# Design review: a minibinder against an SRPBCC family protein

The starting design was a 66-residue minibinder with three helices, set against an SRPBCC family protein from Pseudomonadota.

Target sequence: MIDPHCHSSSIMVERPAAVAFELMSDGLKQGQWAWGSLNRTELEPGLFCGTSTFTGKQTFVRLNVDRPRFQVDYEVGPAKDAMQFRNMSRVIPGELLRMGPDKCVVTLLTWRLETQTDAEWIQFGTIHEAEMFLIKGILERA

Starting binder sequence: MARDIIDKYLEFLDTEELLDKFFDSVEELLEPAKDPDVSPAFDRDKFRELLEELIERAEEVREEFR

Modelled complex:
């Protein structure tokens, strides 16, 4: 059964999990691949502001990092006082998947906003699919 | 500028296989972006122009692999 409220995208990356996690947990580096919030600046620790490719307007992102689990929860909104939990990333070390220490799996999850139409929701999921290839490219090129 | 970010993306996608997979995903976005029912939050015309430019540049890079 596919849950219409969450979209998940995953990709195998030929780098150790710690390397992938440094990209996923660095709010400034996310501005390289996250279409909804490009070219970020840090306003205060863990709070970033970037520009949405889709609207040309500011997007605010707060990262809540769980290093032991290689997990990041992302709050997103149009203003500092109008943010909500929106996305999660998790990196699974290749060792845990019997793929070896030089590989990992990066997963992005996004949660449907009440205000999104079905078309917007589907398109957001497809955008995350495209972004996974950028994440792989960034990680494996470096 | 959309051109600058596209050039950077194509620099990251430096194998034909990775570029092809990205290109396939971007092409899937093109038809919905033409749909007038897509929310104003997605500035339909701007997003379509970005996707069309990405496809054009990706095709140029793919010719270089051949």
């Amino acid at each position: 059964m596919i849950d219409p409220h969450c979209h998940s995208s995953s990709i195998m990356v030929e780098r150790p999990a710690a390397v992938a996690f440094e990209l996923m947990s660095d709010g400034l580096k996310q501005g390289q691949w996250a279409w909804g919030s490009l070219n970020r600046t840090e306003l205060e620790p863990g709070l970033f502001c970037g520009t949405s490719t889709f609207t040309g307007k500011q997007t605010f992102v707060r990262l809540n990092v769980d290093r032991p689990r290689f997990q990041v929860d992302y709050e997103v909104g149009p203003a500092k006082d109008a943010m909500q939990f929106r996305n999660m990333s998790r990196v699974i070390p290749g060792e845990l998947l019997r793929m070896g220490p030089d590989k990992c799996v990066v997963t992005l999850l996004t949660w449907r906003l009440e205000t999104q139409t079905d078309a917007e929701w589907i398109q957001f999921g497809t955008i995350h699919e495209a972004e996974m290839f950028l994440i792989k490219g960034i990680l494996e090129r470096a | 500028m959309a051109r600058d970010i596209i050039d950077k993306y194509l620099e990251f996608l430096d194998t034909e296989e990775l570029l092809d997979k990205f290109f396939d995903s971007v092409e899937e976005l093109l038809e919905p972006a033409k749909d007038p029912d897509v929310s104003p939050a997605f500035d339909r015309d701007k997003f379509r122009e970005l996707l069309e430019e990405l496809i054009e540049r990706a095709e140029e890079v793919r010719e270089e692999f051949r």

All three helices met the target's W35. The first also reached target residues L134, G137, I138 and R141, while the second lay along the target's helical surface from T126 to L134. The following loop touched target E120 and, together with the third helix, target F54. All structures and binding effects here were predicted by evaluating computer-modelled interfaces, and none was measured.

Each mutant was compared with its parent, the best design up to that point.

## F12V and F22V

Two binder phenylalanines became valines: F12 in helix 1, which touched target G137 and I138, and F22 in helix 2, which sat against target W35, A130, F133 and L134. Predicted affinity decreased, and the starting design remained the parent. The mutant could not be placed reliably. Lost hydrophobic bulk was a plausible cause, though neither mutation was tested alone.

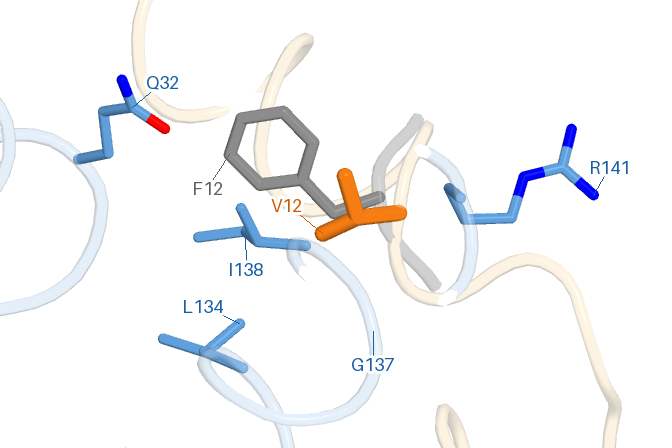
F12V near target Q32, L134, G137, I138 and R141, with the old side chain gray, the new one orange and the target residues blue. Here and below, any dashes link polar atoms that lie close in one sampled model; some don't hold up in repeat predictions, and the text doesn't count them.

## F22L and E28Y

Binder F22, beside target W35 and F133, became leucine, and E28, which grazed target T126 from the same helix, became tyrosine. The pair was predicted to be deleterious and was dropped. No dependable binding arrangement emerged. Both mutants lacking F22 had fared worse, suggesting that its ring mattered, but each carried a second mutation.

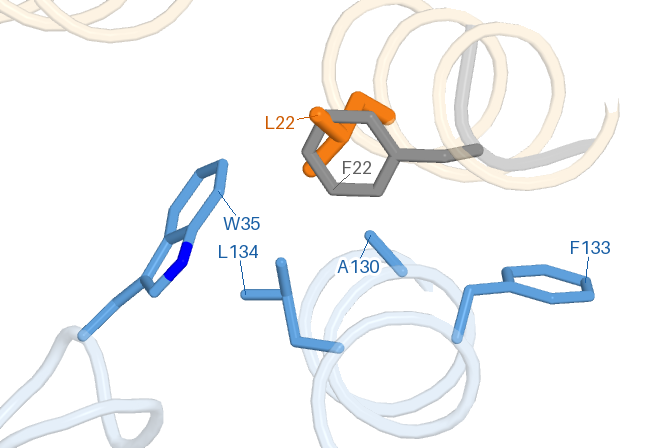
F22L laid onto the parent's pose, with target W35, A130, F133 and L134.

## S25L and V38L

Leucine replaced both binder S25, which touched target A130 from helix 2, and binder V38, a loop residue that brushed target Q123. The mutant was predicted to bind better and became the parent. L25 spanned target T126, E129, A130 and F133, while the binder's L38 rested on target A119 and E120. Either longer side chain may have helped by burying more surface.

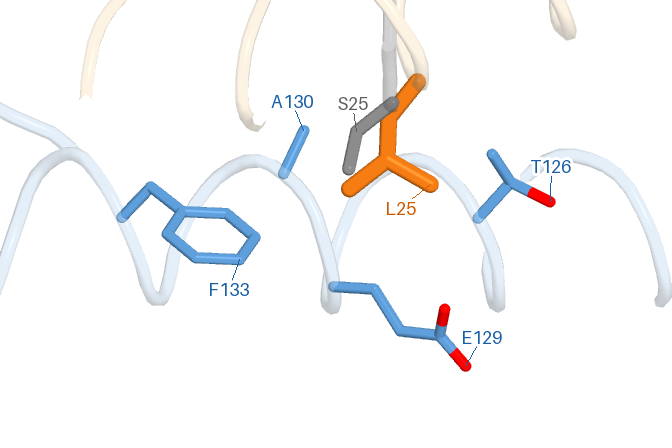
S25L with target T126, E129, A130 and F133.

## L38E

The binder's new L38, lying against target A119 and E120, was changed to glutamate. Predicted affinity decreased sharply, so leucine stayed. The model found no convincing placement, perhaps because a carboxylate both removed hydrophobic contact and repelled the target's E120.

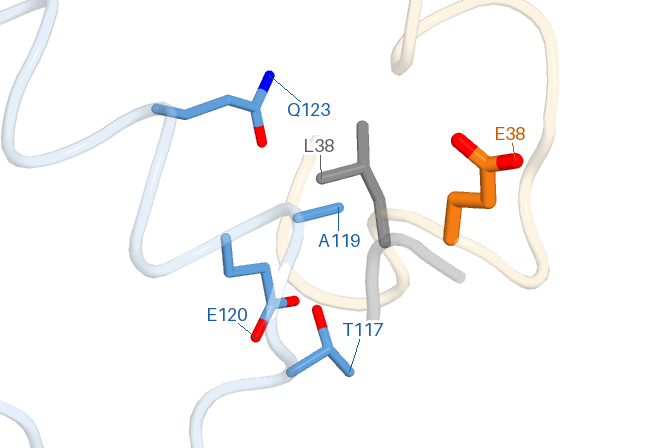
Binder L38E with target T117, A119, E120 and Q123.

## I5N and F12V

In helix 1, binder I5, which touched the target's L38, became asparagine. Binder F12, by then against target Q32, I138 and R141, became valine. The combination was expected to enhance affinity and was carried forward.

N5 formed a hydrogen bond to target N39, V12 fitted against target G137 and I138, and binder M1 gained contacts with target W35, L38 and T53. The gain could not be assigned to either mutation. Valine was evidently acceptable at position 12 in this setting, which cast more suspicion on F22V in the first mutant.

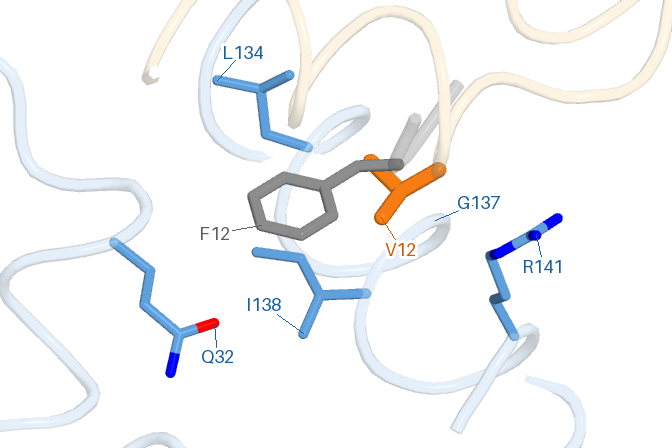
F12V with target Q32, L134, G137, I138 and R141.

## S39T

Binder loop residue S39, hydrogen-bonded to target E120 through both backbone and side chain, became threonine. This was predicted to be beneficial and was kept. T39 traded those bonds for packing against target A119 and E120, while the backbones of binder L29 and L38 gained hydrogen bonds to target Q123 and T117, respectively. The benefit may have come from the way the whole loop settled.

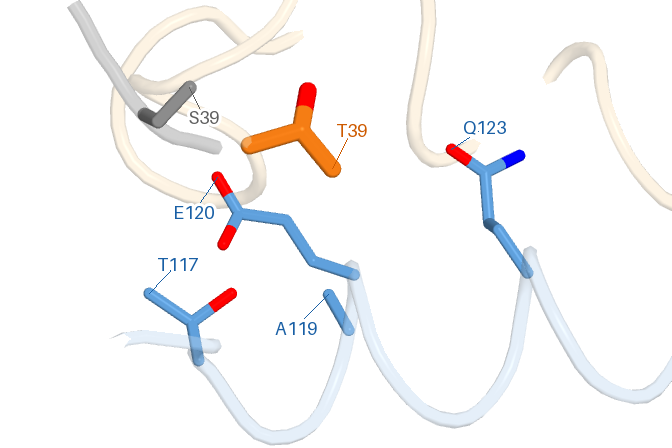
S39T with target T117, A119, E120 and Q123, the old binder laid onto the new pose.

## F42K

Lysine replaced binder F42, a loop residue nestled among target F54, E120, Q123 and F124. By the model, the mutant was far less likely to bind, and it was discarded. K42 made no lasting contact, and both newly gained backbone hydrogen bonds disappeared. Despite the nearby glutamate, this site appeared to suit an aromatic ring that could anchor the loop between the target's phenylalanines.

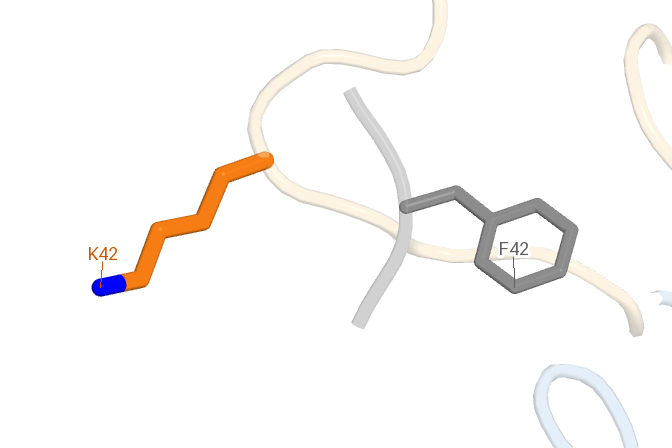
F42K, the old binder laid onto the new pose, with no target residue close enough to be drawn.

## A41E

Binder A41, whose backbone hydrogen-bonded to target E120 from the same loop, became glutamate. The mutation was expected to reduce affinity and was not retained. E41 placed a negative charge close to target E120, making repulsion the likely cause, as with L38E.

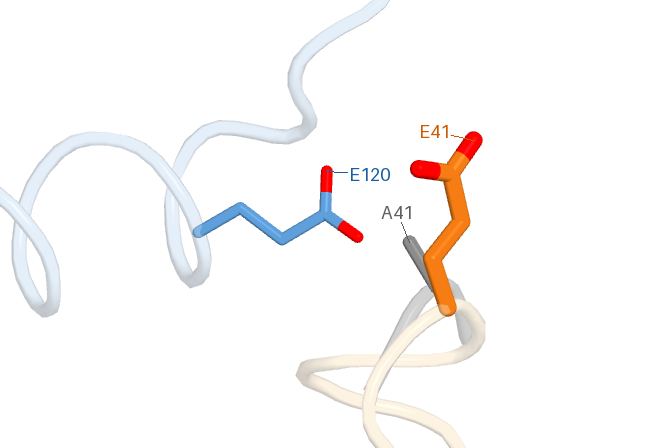
A41E with target E120.

## F47L

In helix 3, binder F47 lay against target W35, T53 and F54. With leucine there, the design was predicted to bind much worse, so the parent stood. L47 kept only the contact with target F54. Hydrophobicity alone seemed insufficient without the ring's reach across to target W35.

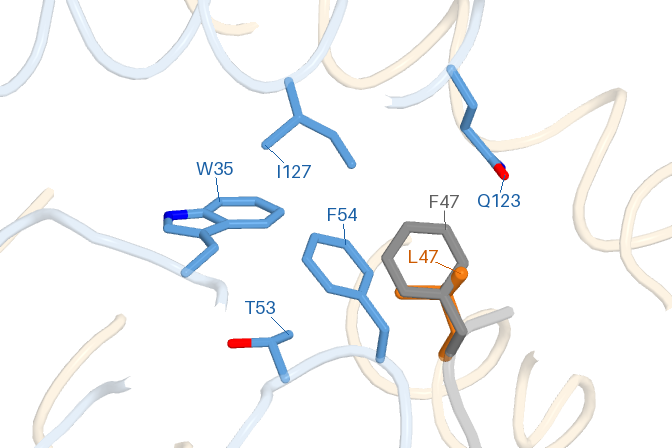
F47L with target W35, T53, F54, Q123 and I127.

## Y9W

Tryptophan replaced binder Y9, which touched target W35 and L134 from helix 1 and hydrogen-bonded to the backbone of target Q32. The change was predicted to be strongly deleterious and was rejected. No trustworthy complex resulted, possibly because the larger indole did not fit the space that held the tyrosine.

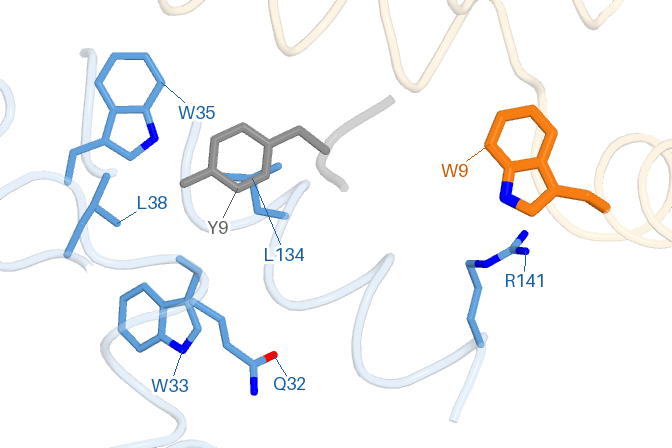
Y9W laid onto the parent's pose, with target Q32, W33, W35, L38, L134 and R141.

## V12A and D14R

Binder V12, in contact with target G137, I138 and R141, became alanine. Binder D14, a loop residue salt-bridged to that arginine, became arginine itself. Predicted affinity decreased greatly, and neither mutation was kept. A12 touched only target I138, and R14 found no stable partner. Reduced packing, charge reversal beside target R141, or both could have been responsible.

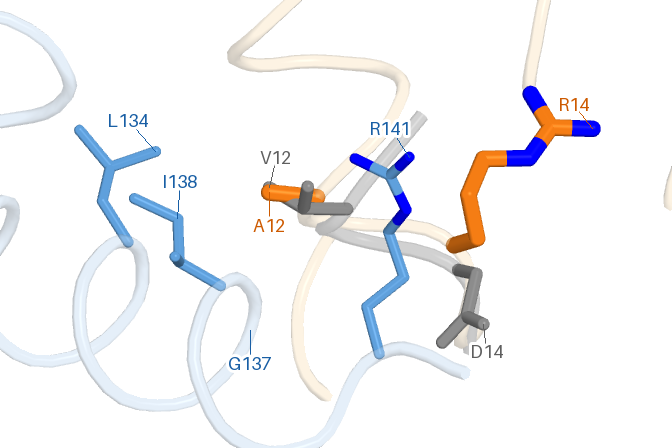
V12A and D14R with target L134, G137, I138 and R141.

## K8D, K21V, A41Q and F47Y

Four binder residues changed together. K8, which skimmed target Q32, became aspartate, and K21, against target F133, became valine. A41, backbone-bonded to target E120, became glutamine, and F47, against target W35, T53 and F54, became tyrosine. The model made this mutant much less likely to bind, and it was set aside. Its placement was too uncertain to reveal a cause, though burying a hydroxyl at position 47 was one possibility.

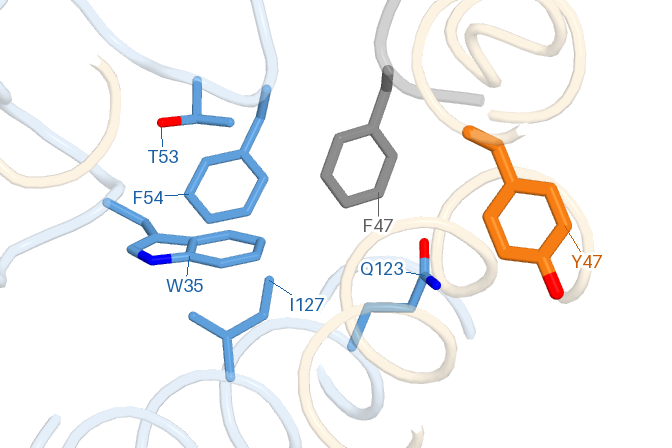
F47Y laid onto the parent's pose, with target W35, T53, F54, Q123 and I127.

## V26L and P32R

In helix 2, binder V26, in marginal contact with target W35, became leucine, and P32, resting on target Q123, became arginine. The pair was expected to reduce affinity substantially and went no further. Without a reliable structure, contacts could not explain the loss. Crowding near target W35 or a changed backbone at position 32 might have contributed.

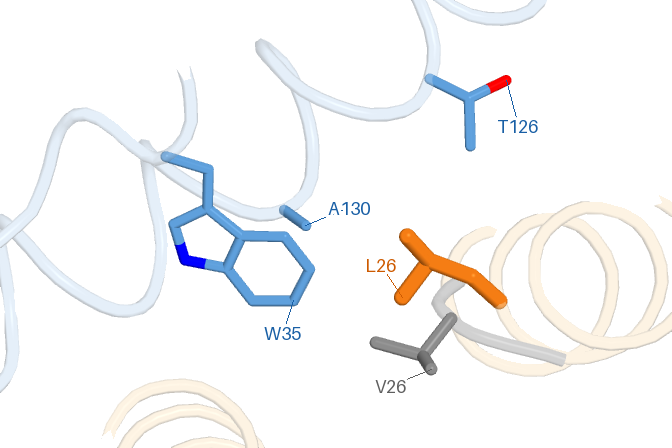
V26L with target W35, T126 and A130.

## Y9M

Binder Y9, still touching target W35 and L134 and bonded to the backbone of target Q32, became methionine. The mutant was predicted to bind far worse, leaving the parent unchanged. It had no well-defined position on the target. Taken with Y9W, this suggested a site shaped for a single flat ring, which neither a flexible chain nor a double ring matched.

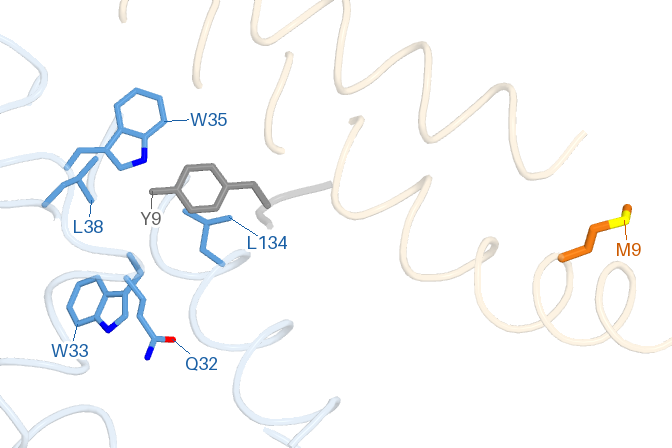
Y9M laid onto the parent's pose, with target Q32, W33, W35, L38 and L134.

## E11D

Binder E11 in helix 1, whose backbone hydrogen-bonded to target R141, was shortened to aspartate. A large decrease in predicted affinity followed, and glutamate was retained. D11 formed a salt bridge with target R141, but binder D14 lost its own. The shorter acid may have drawn the arginine into a poorer arrangement, although that exchange hardly explained the size of the loss.

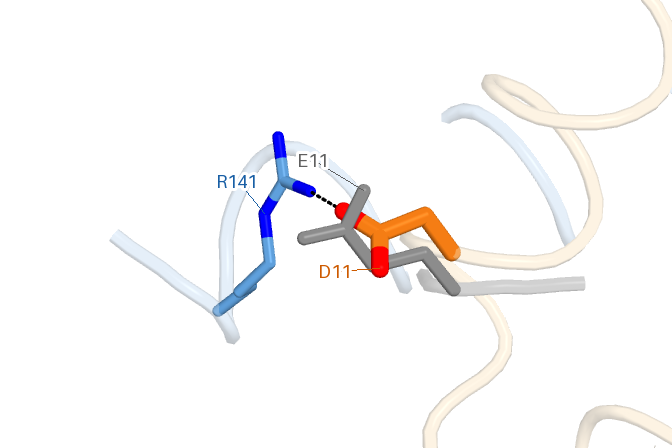
E11D with target R141.

## A2F, Y9F, K34R and K46I

Binder A2 and Y9 became phenylalanines, K34 became arginine and K46 became isoleucine. Only Y9 had engaged the target consistently, at Q32, W35 and L134. Predicted affinity increased, and all four mutations passed into the parent.

Near the binder's N terminus, F2 reached target L38, T51 and T53, while I46 in helix 3 met target T55 and G56. F9 lost the tyrosine's hydrogen bond but sat against target W35, L38 and L134, consistent with a preference for a single ring. R34 in helix 2 remained outside the interface. Broader hydrophobic coverage was the likely benefit, though no one mutation could be credited.

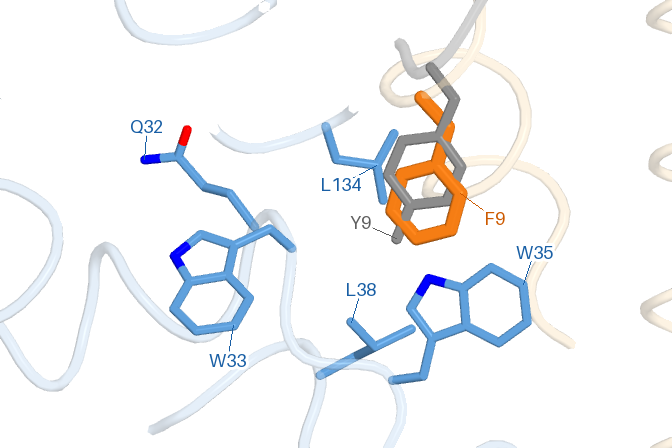
Y9F with target Q32, W33, W35, L38 and L134.

## T39G

Glycine replaced binder loop residue T39, which leaned on target A119 and E120. The mutant was more likely to bind, by the model, and became the parent. G39 only brushed target E120, but binder E28, L38 and A41 gained contacts with target T126, A119 and F124, respectively. Since threonine had improved on serine and glycine on threonine, this position probably acted through loop shape more than through its own contacts.

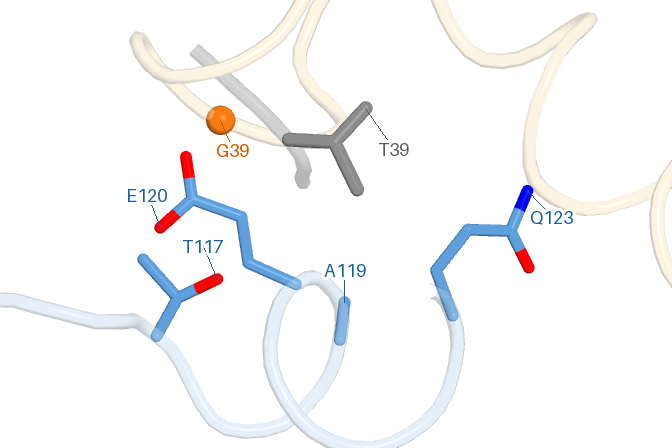
T39G with target T117, A119, E120 and Q123.

## L13S

Binder L13, in the loop after helix 1, covered target F133 and L134. Serine there was predicted to be highly deleterious and was not adopted. The model could not settle on a complex, and a small polar side chain presumably left this hydrophobic patch poorly covered.

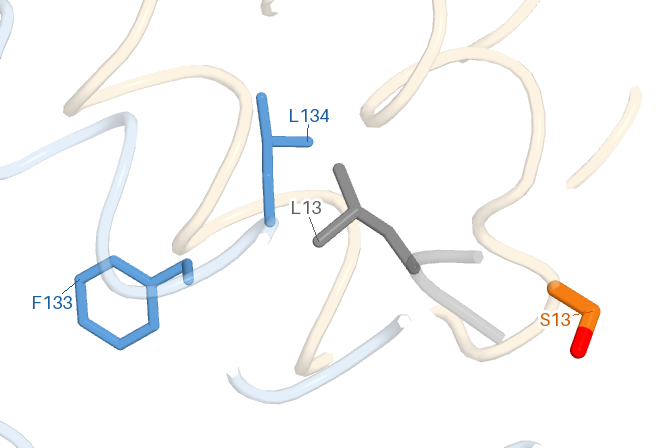
L13S laid onto the parent's pose, with target F133 and L134.

## L13V

The same binder leucine, against target F133 and L134, was changed to valine. This was expected to reduce affinity severely, so leucine remained. The binding geometry was again unresolved. Because valine is also hydrophobic, leucine's length and shape appeared to matter as well.

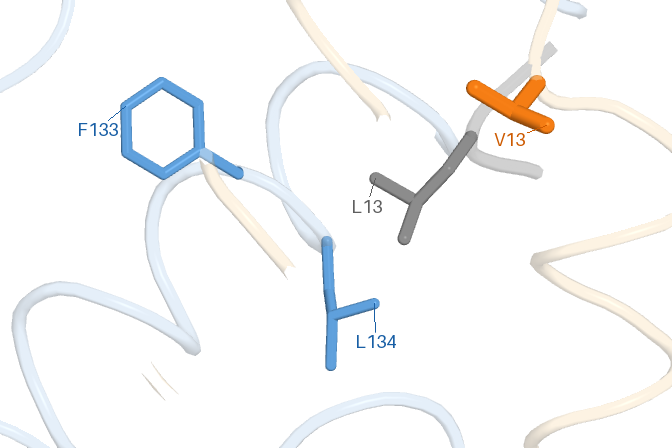
L13V laid onto the parent's pose, with target F133 and L134.

## The final design and what the predictions favor

The best design was the parent produced by T39G. It carried A2F, I5N, Y9F, F12V, S25L, K34R, V38L, S39G and K46I relative to the start, and was predicted to bind far better, with a confidently modelled interface.

Final binder sequence: MFRDNIDKFLEVLDTEELLDKFFDLVEELLEPARDPDLGPAFDRDIFRELLEELIERAEEVREEFR

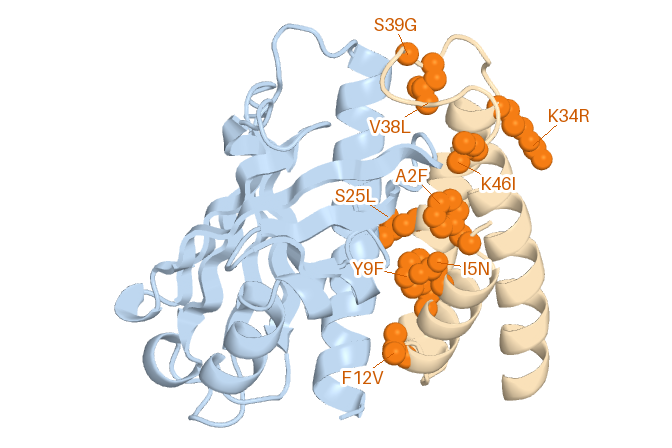
The whole final complex, with the target pale blue, the binder pale orange and the side chains that differ from the start as orange spheres.

The predictions favor a broad hydrophobic face around target W35, extending to target F54, F133 and L134. Single mutations gave the clearest support for a single aromatic ring at binder position 9, leucine at 13 and phenylalanine at 42 and 47. Phenylalanine at 22 and leucine at 25 also appeared to suit this face, on evidence from paired mutations, and binder L29, L50, L51 and L54 completed the cover over target W35. Binder F2, N5, V12 and I46 lined the edges, but each arrived alongside other mutations.

Beside target A119 and E120, the predictions favor a binder loop with leucine at 38, glycine at 39 and alanine at 41. Near target R141, they favor keeping binder E11 and, less certainly, D14. They argue against acidic side chains at binder positions 38 and 41, a shorter side chain at 13, a bulkier or flexible one at 9, and giving up the rings at 42 or 47.